# Mutating a nanobody against a bacterial endonuclease

The target is a bacterial endonuclease, or possibly one domain of it, and the binder is a nanobody (VHH).

Target sequence: MWFCYIVKCSDSSYYVGITKDLESRVSEHNAGYGSAYTAARRPVRLLWYEEHETRSSATKREGQIKRWRRAQKETLIAERSHSPV

Starting nanobody: QVQLVESGGRLVQTGGSLRLSCAASGDTLRNWKVGWFRQAPGKEREFVAAIVWIFDFTYYADSVAGRFTISRDNAKNTVALQMNSLKPEDTAIYYCAARQLRSPSREYAYWGQGTQVTVSS

Co-folded model of the target and the binder:
């Protein structure tokens, strides 16, 4: 299982990424090993994720969301309850 | 491997409240997604609510949103479903189910036996 995810940074900005392990990846970000962007904006907090069967599908979704305006990301986060259960 | 046991189902009047509990054994629920499902006689089983334990992310079916609250109790390795403003349409057998968050399948693999909730007019 791959995950596409959104974290909220300490400056209220959003970071979008993919991973196979959400807990480990959020820990890496908060330890300063995730990315330069998030290392400078710790702590980060997971707000949203989506399950993907393949890395390719998760990567495509990541690229799509990264291009969105802030308001579109916020709509996605607010409607998290529509994710498959 | 995890074993799930539901409790708390009973007869209540319309407008009443009820709290269901799902106790897990065999594993901690830390790495699990836990859901409540229900099945009324003659109907297909339907999703009610879910929690992703480690992140405390909660999900609700539209039919119960604002009336039901799913929660976790870390100390007891349990998940609860608080049901308020109950309606006759909420009458069903309620099942607790679990899947590992990292599972390649989105299907819930582990199920409890169910607990009956009956809401009288």
């Amino acid at each position: 299982m791959w995950f596409c995810y959104i974290v909220k940074c300490s400056d209220s900005s959003y970071y979008v990424g993919i991973t196979k392990d959400l807990e480990s990846r959020v820990s890496e970000h908060n330890a300063g090993y995730g990315s330069a962007y998030t290392a400078a904006r710790r702590p980060v907090r997971l707000l949203w994720y989506e399950e993907h069967e393949t890395r390719s599908s998760a990567t495509k979704r990541e690229g799509q969301i990264k291009r969105w305006r802030r308001a579109q990301k916020e709509t996605l986060i607010a409607e998290r309850s529509h994710s498959p259960v | 491997q995890v074993q799930l046991v539901e409790s708390g189902g009973r007869l209540v009047q319309t407008g009443g409240s009820l709290r269901l509990s799902c106790a897990a054994s065999g594993d901690t629920l830390r790495n699990w997604k836990v859901g409540w499902f229900r099945q009324a006689p003659g109907k297909e089983r339907e999703f009610v609510a879910a929690i992703v334990w480690i992140f405390d992310f909660t999900y609700y079916a539209d039919s119960v949103a604002g009336r039901f609250t799913i929660s976790r109790d870390n100390a007891k390795n349990t998940v609860a479903l608080q049901m308020n403003s109950l309606k006759p349409e909420d009458t069903a057998i309620y099942y607790c189910a679990a899947r590992q968050l990292r599972s390649p399948s989105r299907e819930y693999a582990y199920w409890g036996q169910g607990t009956q909730v009956t809401v009288s007019s």

Numbering runs sequentially along each chain, and residues belong to the binder unless marked as the target's.

The site includes a hydrophobic patch (target L22, L46, L47 and Y49), three acidic residues (target D21, E23 and E51) and the C-terminal tail (target R80 to V85). All structures and binding effects described here are computed rather than measured. Each variant is built on and compared with the working design, initially the starting nanobody.

## K33I+I54T+Y108F

With K33I+I54T+Y108F in place, predicted binding is stronger than for the working design. In CDR1, K33 only grazes the target, whereas I33 packs against target P84, plausibly a better match for that nonpolar ring. T54 in CDR2 still meets target E23, and F108 in CDR3 still meets target V85. N31 gains a hydrogen bond to target E23. No mutation can be credited alone, and all three are carried forward.

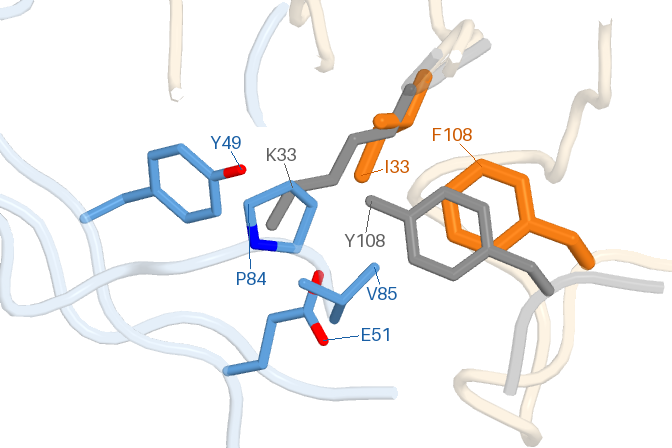
K33I and Y108F near target P84 and V85, with old side chains gray, new ones orange and target residues blue. Throughout, dashed lines are the polar contacts of just the one model drawn; only those that persist from model to model count as bonds in the text.

## N31H+F55L+Y59V

If N31H+F55L+Y59V goes ahead, the working design is predicted to remain by far the better binder. The variant cannot be placed reliably. It replaces a hydrogen-bond partner of target E23 and two CDR2 rings: F55 against target L22, E23 and L46, and Y59 against the tail. Smaller side chains may cover these surfaces poorly.

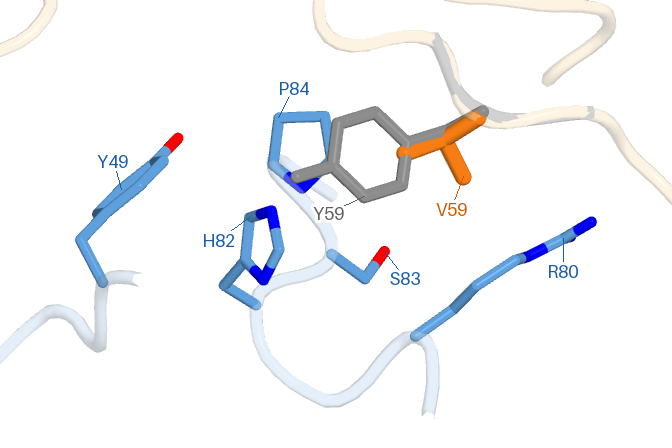
Y59V laid onto the earlier pose, beside target H82, S83 and P84.

## W32Y

The prediction for W32Y places it below the working design. Neither ring at this CDR1 position touches the target consistently, so contacts do not explain the loss. Tryptophan may help shape the loop.

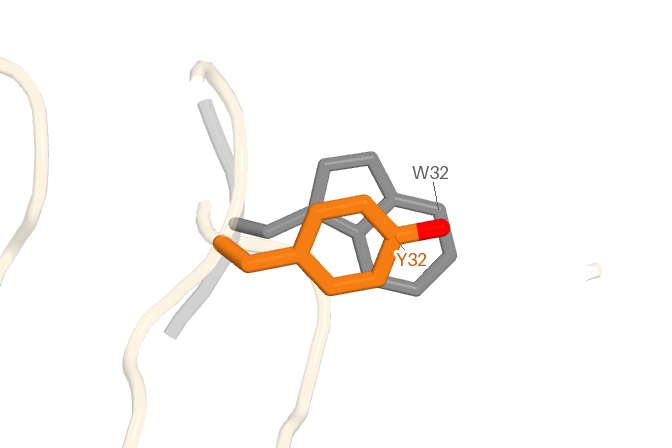
W32Y, with no target residue near enough to draw.

## Q100L

Once Q100L is introduced, the modelled interaction weakens. This CDR3 position has no lasting target contact in either form, but N31 loses packing with target E23, and Y59 with target H82, suggesting an indirect effect.

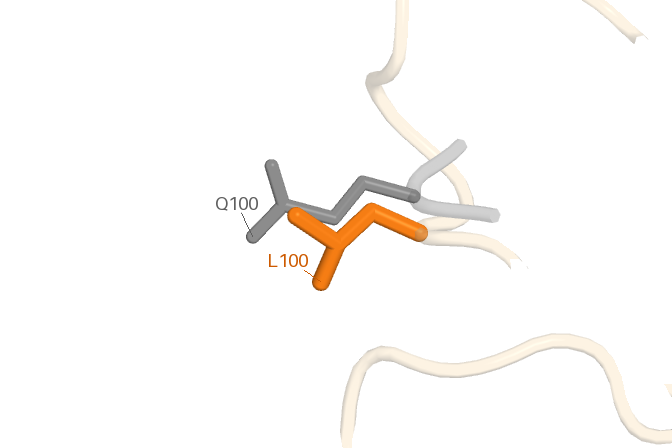
Q100L, with no target residue within drawing range.

## N31G+W32Y+I33M

With N31G+W32Y+I33M, the nanobody is expected to bind about as tightly. In CDR1, G31 gives up the hydrogen bond to target E23, Y32 stays out of contact, and M33 takes over the packing against target P84. New packing by R30 and framework F47 may offset the losses. The working design stays unchanged.

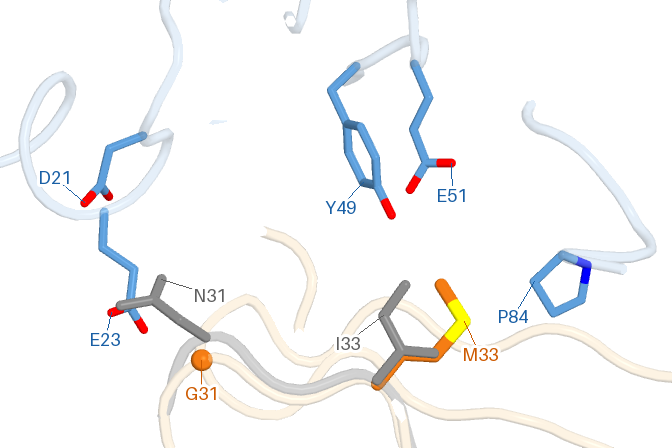
I33M and N31G with target E23, Y49 and P84.

## N31G+T54I+F57I

N31G+T54I+F57I renders the nanobody a weaker predicted binder. G31 loses contact with target E23, while I54 retains it. In CDR2, I57 keeps target L46 and L47 but misses target Y49, perhaps because isoleucine lacks the ring's reach.

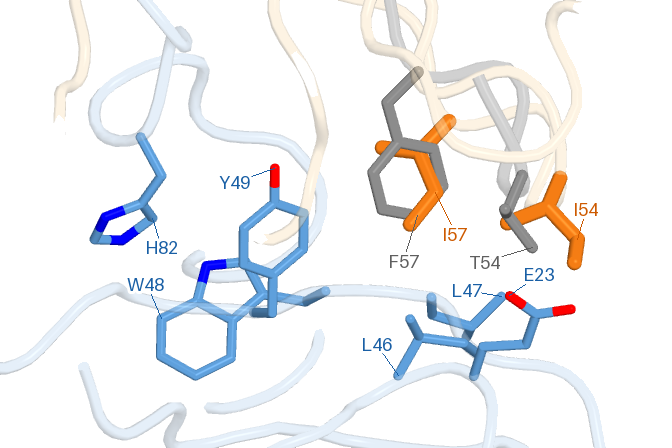
F57I and T54I with target E23, L46, L47 and Y49.

## R30Y

With R30Y in place, predicted binding is far weaker. R30 in CDR1 forms a salt bridge with target E23, which neutral tyrosine cannot reproduce. No dependable pose emerges, but this lone substitution suggests that the charge pair is an anchor.

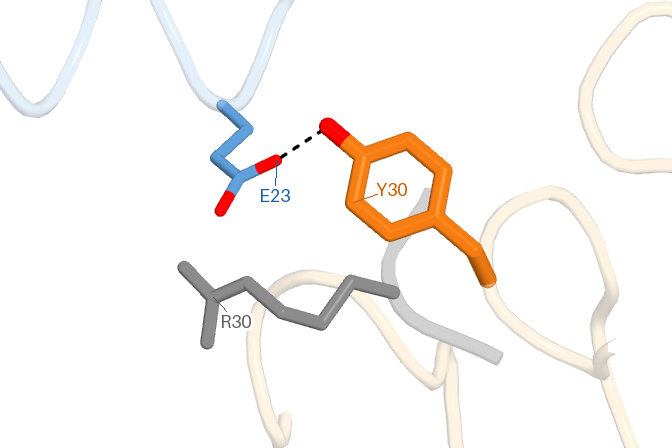
R30Y beside target E23.

## N31G+F57L+R102K

If N31G+F57L+R102K goes ahead, the working design is predicted to be outperformed. L57 keeps target L46, L47 and Y49, so leucine's shape may fit here better than isoleucine's. K102 in CDR3 preserves the salt bridge to target D21. G31 surrenders its hydrogen bond to target E23, but T54 gains one, and F55 now reaches target V26. All three mutations join the working design.

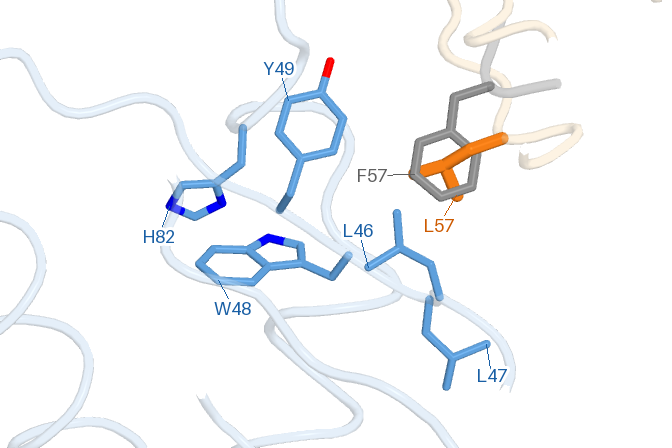
F57L beside target L46, L47 and Y49.

## L57P+Y59I+R106Q

Modelling places L57P+Y59I+R106Q far below the working design, with no trustworthy pose. Proline may distort CDR2 at the hydrophobic patch, and I59 removes the ring lying against target P84. In CDR3, neutral Q106 cannot maintain the salt bridge to target E51.

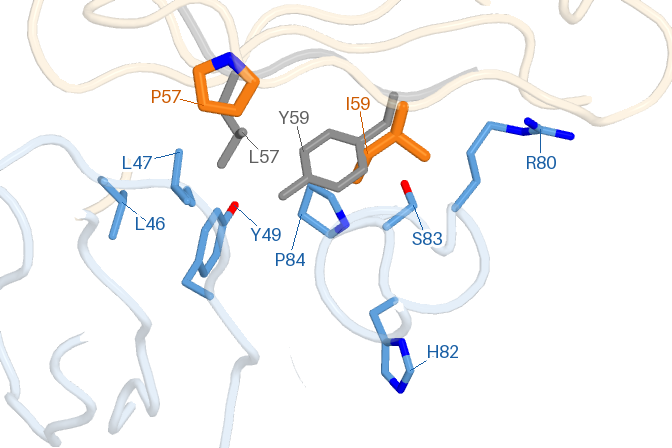
L57P and Y59I laid onto the earlier pose, near target L47, Y49 and P84.

## R99V+L101D+F108W

Once R99V+L101D+F108W is introduced, the computed interaction weakens sharply. The pose shifts, and all three CDR3 positions lose their partners: target E51 and P84 for R99, target F3, L22 and Y49 for L101, and target V85 for F108. Burying aspartate among hydrophobic residues is probably costly, though its effect is not isolated.

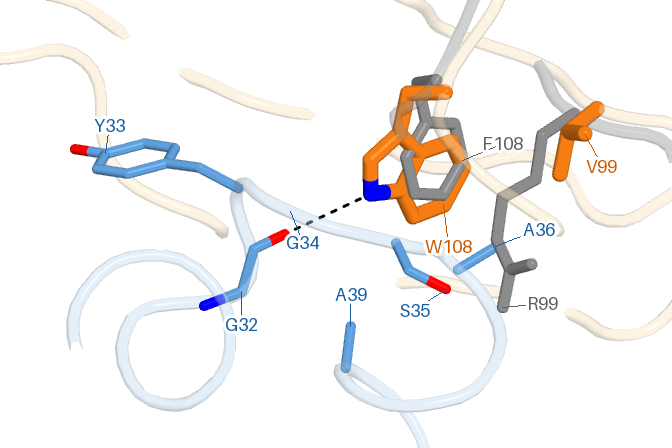
F108W and R99V, with the old binder laid onto the new pose, near target Y33, S35 and A36.

## T54R+S103I+R106S

With T54R+S103I+R106S, the nanobody is expected to bind much less tightly. R54 exchanges a hydrogen bond for a salt bridge with target E23, and I103 loses a glancing contact with target M1. S106 abandons target E51, while V52 and L101 lose hydrophobic packing. The new charge pair apparently cannot cover these losses.

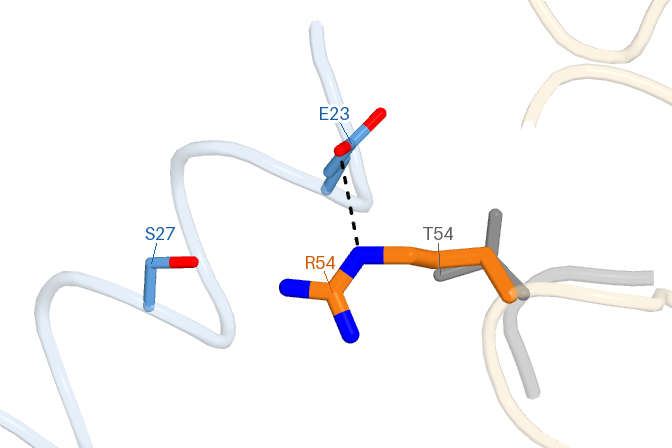
T54R with target E23 and S27.

## I33K+T54I+K102R

I33K+T54I+K102R, which restores three starting residues, lowers predicted affinity. K33 loses the packing against target P84, and I54 cannot offer target E23 a hydroxyl, although R102 still pairs with target D21. Packing lost by L101 and F108 may add to the cost.

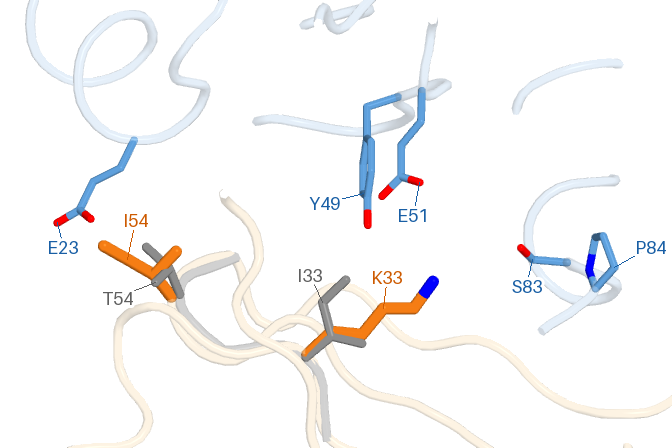
I33K and T54I with target E23, Y49, S83 and P84.

## R106Y

With R106Y in place, computed binding is much weaker. Tyrosine rests against target M1 and E51, but the salt bridge disappears, as does I33's contact with target P84. This single mutation suggests that packing cannot substitute for positive charge here.

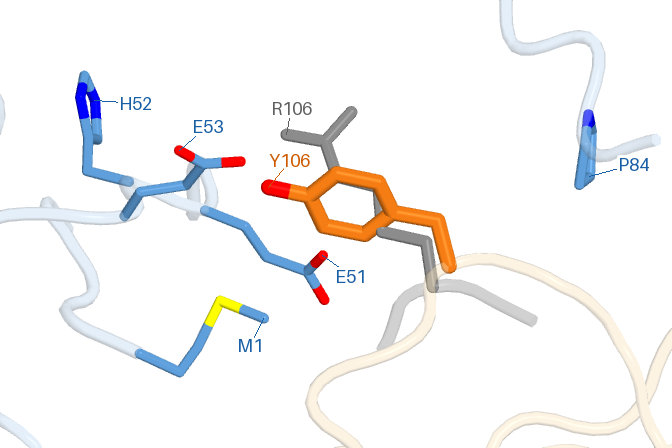
R106Y beside target M1 and E51.

## T54I+D56G+K102R

If T54I+D56G+K102R goes ahead, the working design is expected to bind far better than the variant. I54 drops the hydrogen bond to target E23, R102 keeps the salt bridge to target D21, and position 56 has no stable contact before or after. Contacts hardly explain so large a loss, though glycine might loosen CDR2.

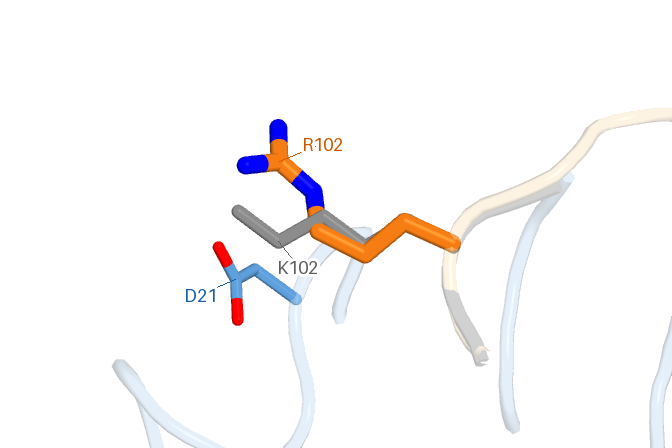
K102R beside target D21.

## R99H

The prediction for R99H places it above the working design. Histidine gives up arginine's salt bridge to target E51 and its hydrogen bond to the backbone of target P84, and instead lies against target V85. I33 moves from target P84 to V85, F47 gains target H82, and L57 gains target R80. With R106 already serving target E51, fuller packing along the tail may be worth more than a second charge. R99H is carried forward.

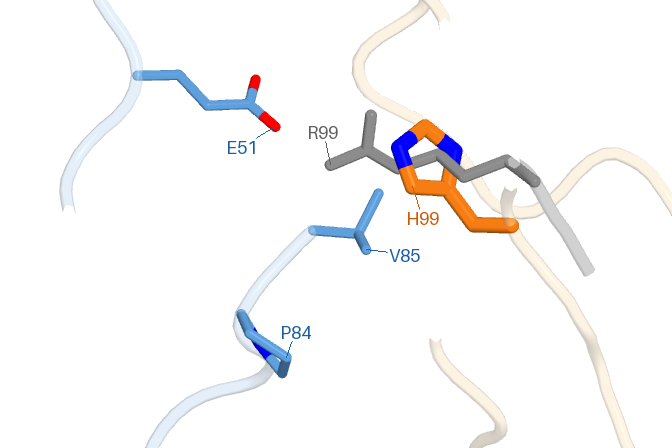
R99H with target E51, P84 and V85.

## I33W+T54K+Y59L

Once I33W+T54K+Y59L is introduced, the predicted interaction weakens greatly, and the pose is uncertain. Tryptophan may be too bulky where I33 meets target V85. The variant also removes T54's hydroxyl at target E23 and Y59's ring at target R80 and P84.

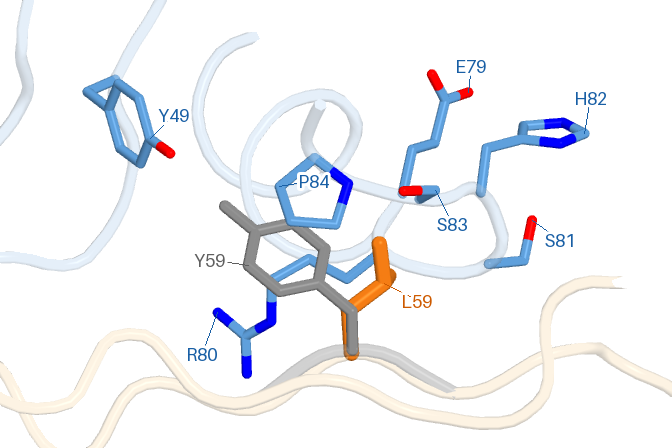
Y59L laid onto the earlier pose, near target R80 and P84.

## L57E+Y59Q+K102Y

With L57E+Y59Q+K102Y, the nanobody is expected to bind far less tightly. Without a reliable pose, only the old contacts offer clues. Glutamate puts charge where leucine meets target L47 and Y49, glutamine replaces the ring on the tail, and tyrosine cannot form a salt bridge with target D21.

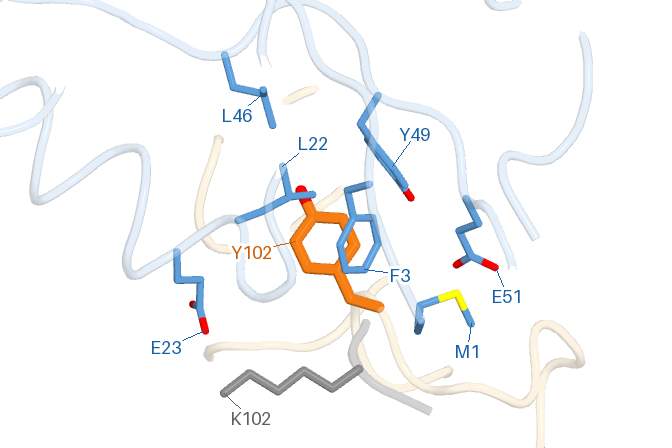
K102Y laid onto the earlier pose, with target F3, L22 and Y49.

## What this target wants from a binder

The best design carries N31G+K33I+I54T+F57L+R99H+R102K+Y108F. It is predicted to bind far better than the starting nanobody, and its interface is modelled with confidence.

Final sequence: QVQLVESGGRLVQTGGSLRLSCAASGDTLRGWIVGWFRQAPGKEREFVAAIVWTFDLTYYADSVAGRFTISRDNAKNTVALQMNSLKPEDTAIYYCAAHQLKSPSREFAYWGQGTQVTVSS

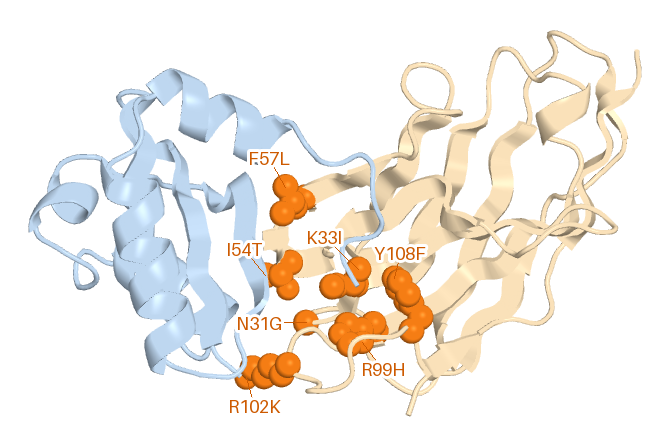
The final complex, with the target pale blue, the binder pale orange and side chains that differ from the start as orange spheres.

The predictions favor a positive partner for each acidic residue: R30 for target E23, K102 for target D21 and R106 for target E51. Single mutations support this at positions 30 and 106, while lysine and arginine both form the bridge at 102. T54 and the backbone of G31 add hydrogen bonds to target E23.

They also favor nonpolar cover for the hydrophobic patch, supplied by V52, F55, L57 and L101, and close packing along the tail. There, I33, H99 and F108 surround target V85, while F47 and Y59 meet target P84. Every variant replacing Y59 fares far worse in prediction, though always alongside other mutations.

The predictions argue against neutralizing positions 30 or 106 and, less directly, against acidic side chains at 57 or 101 and proline at 57. They also favor keeping W32 and Q100, which appear to matter even without steady target contacts.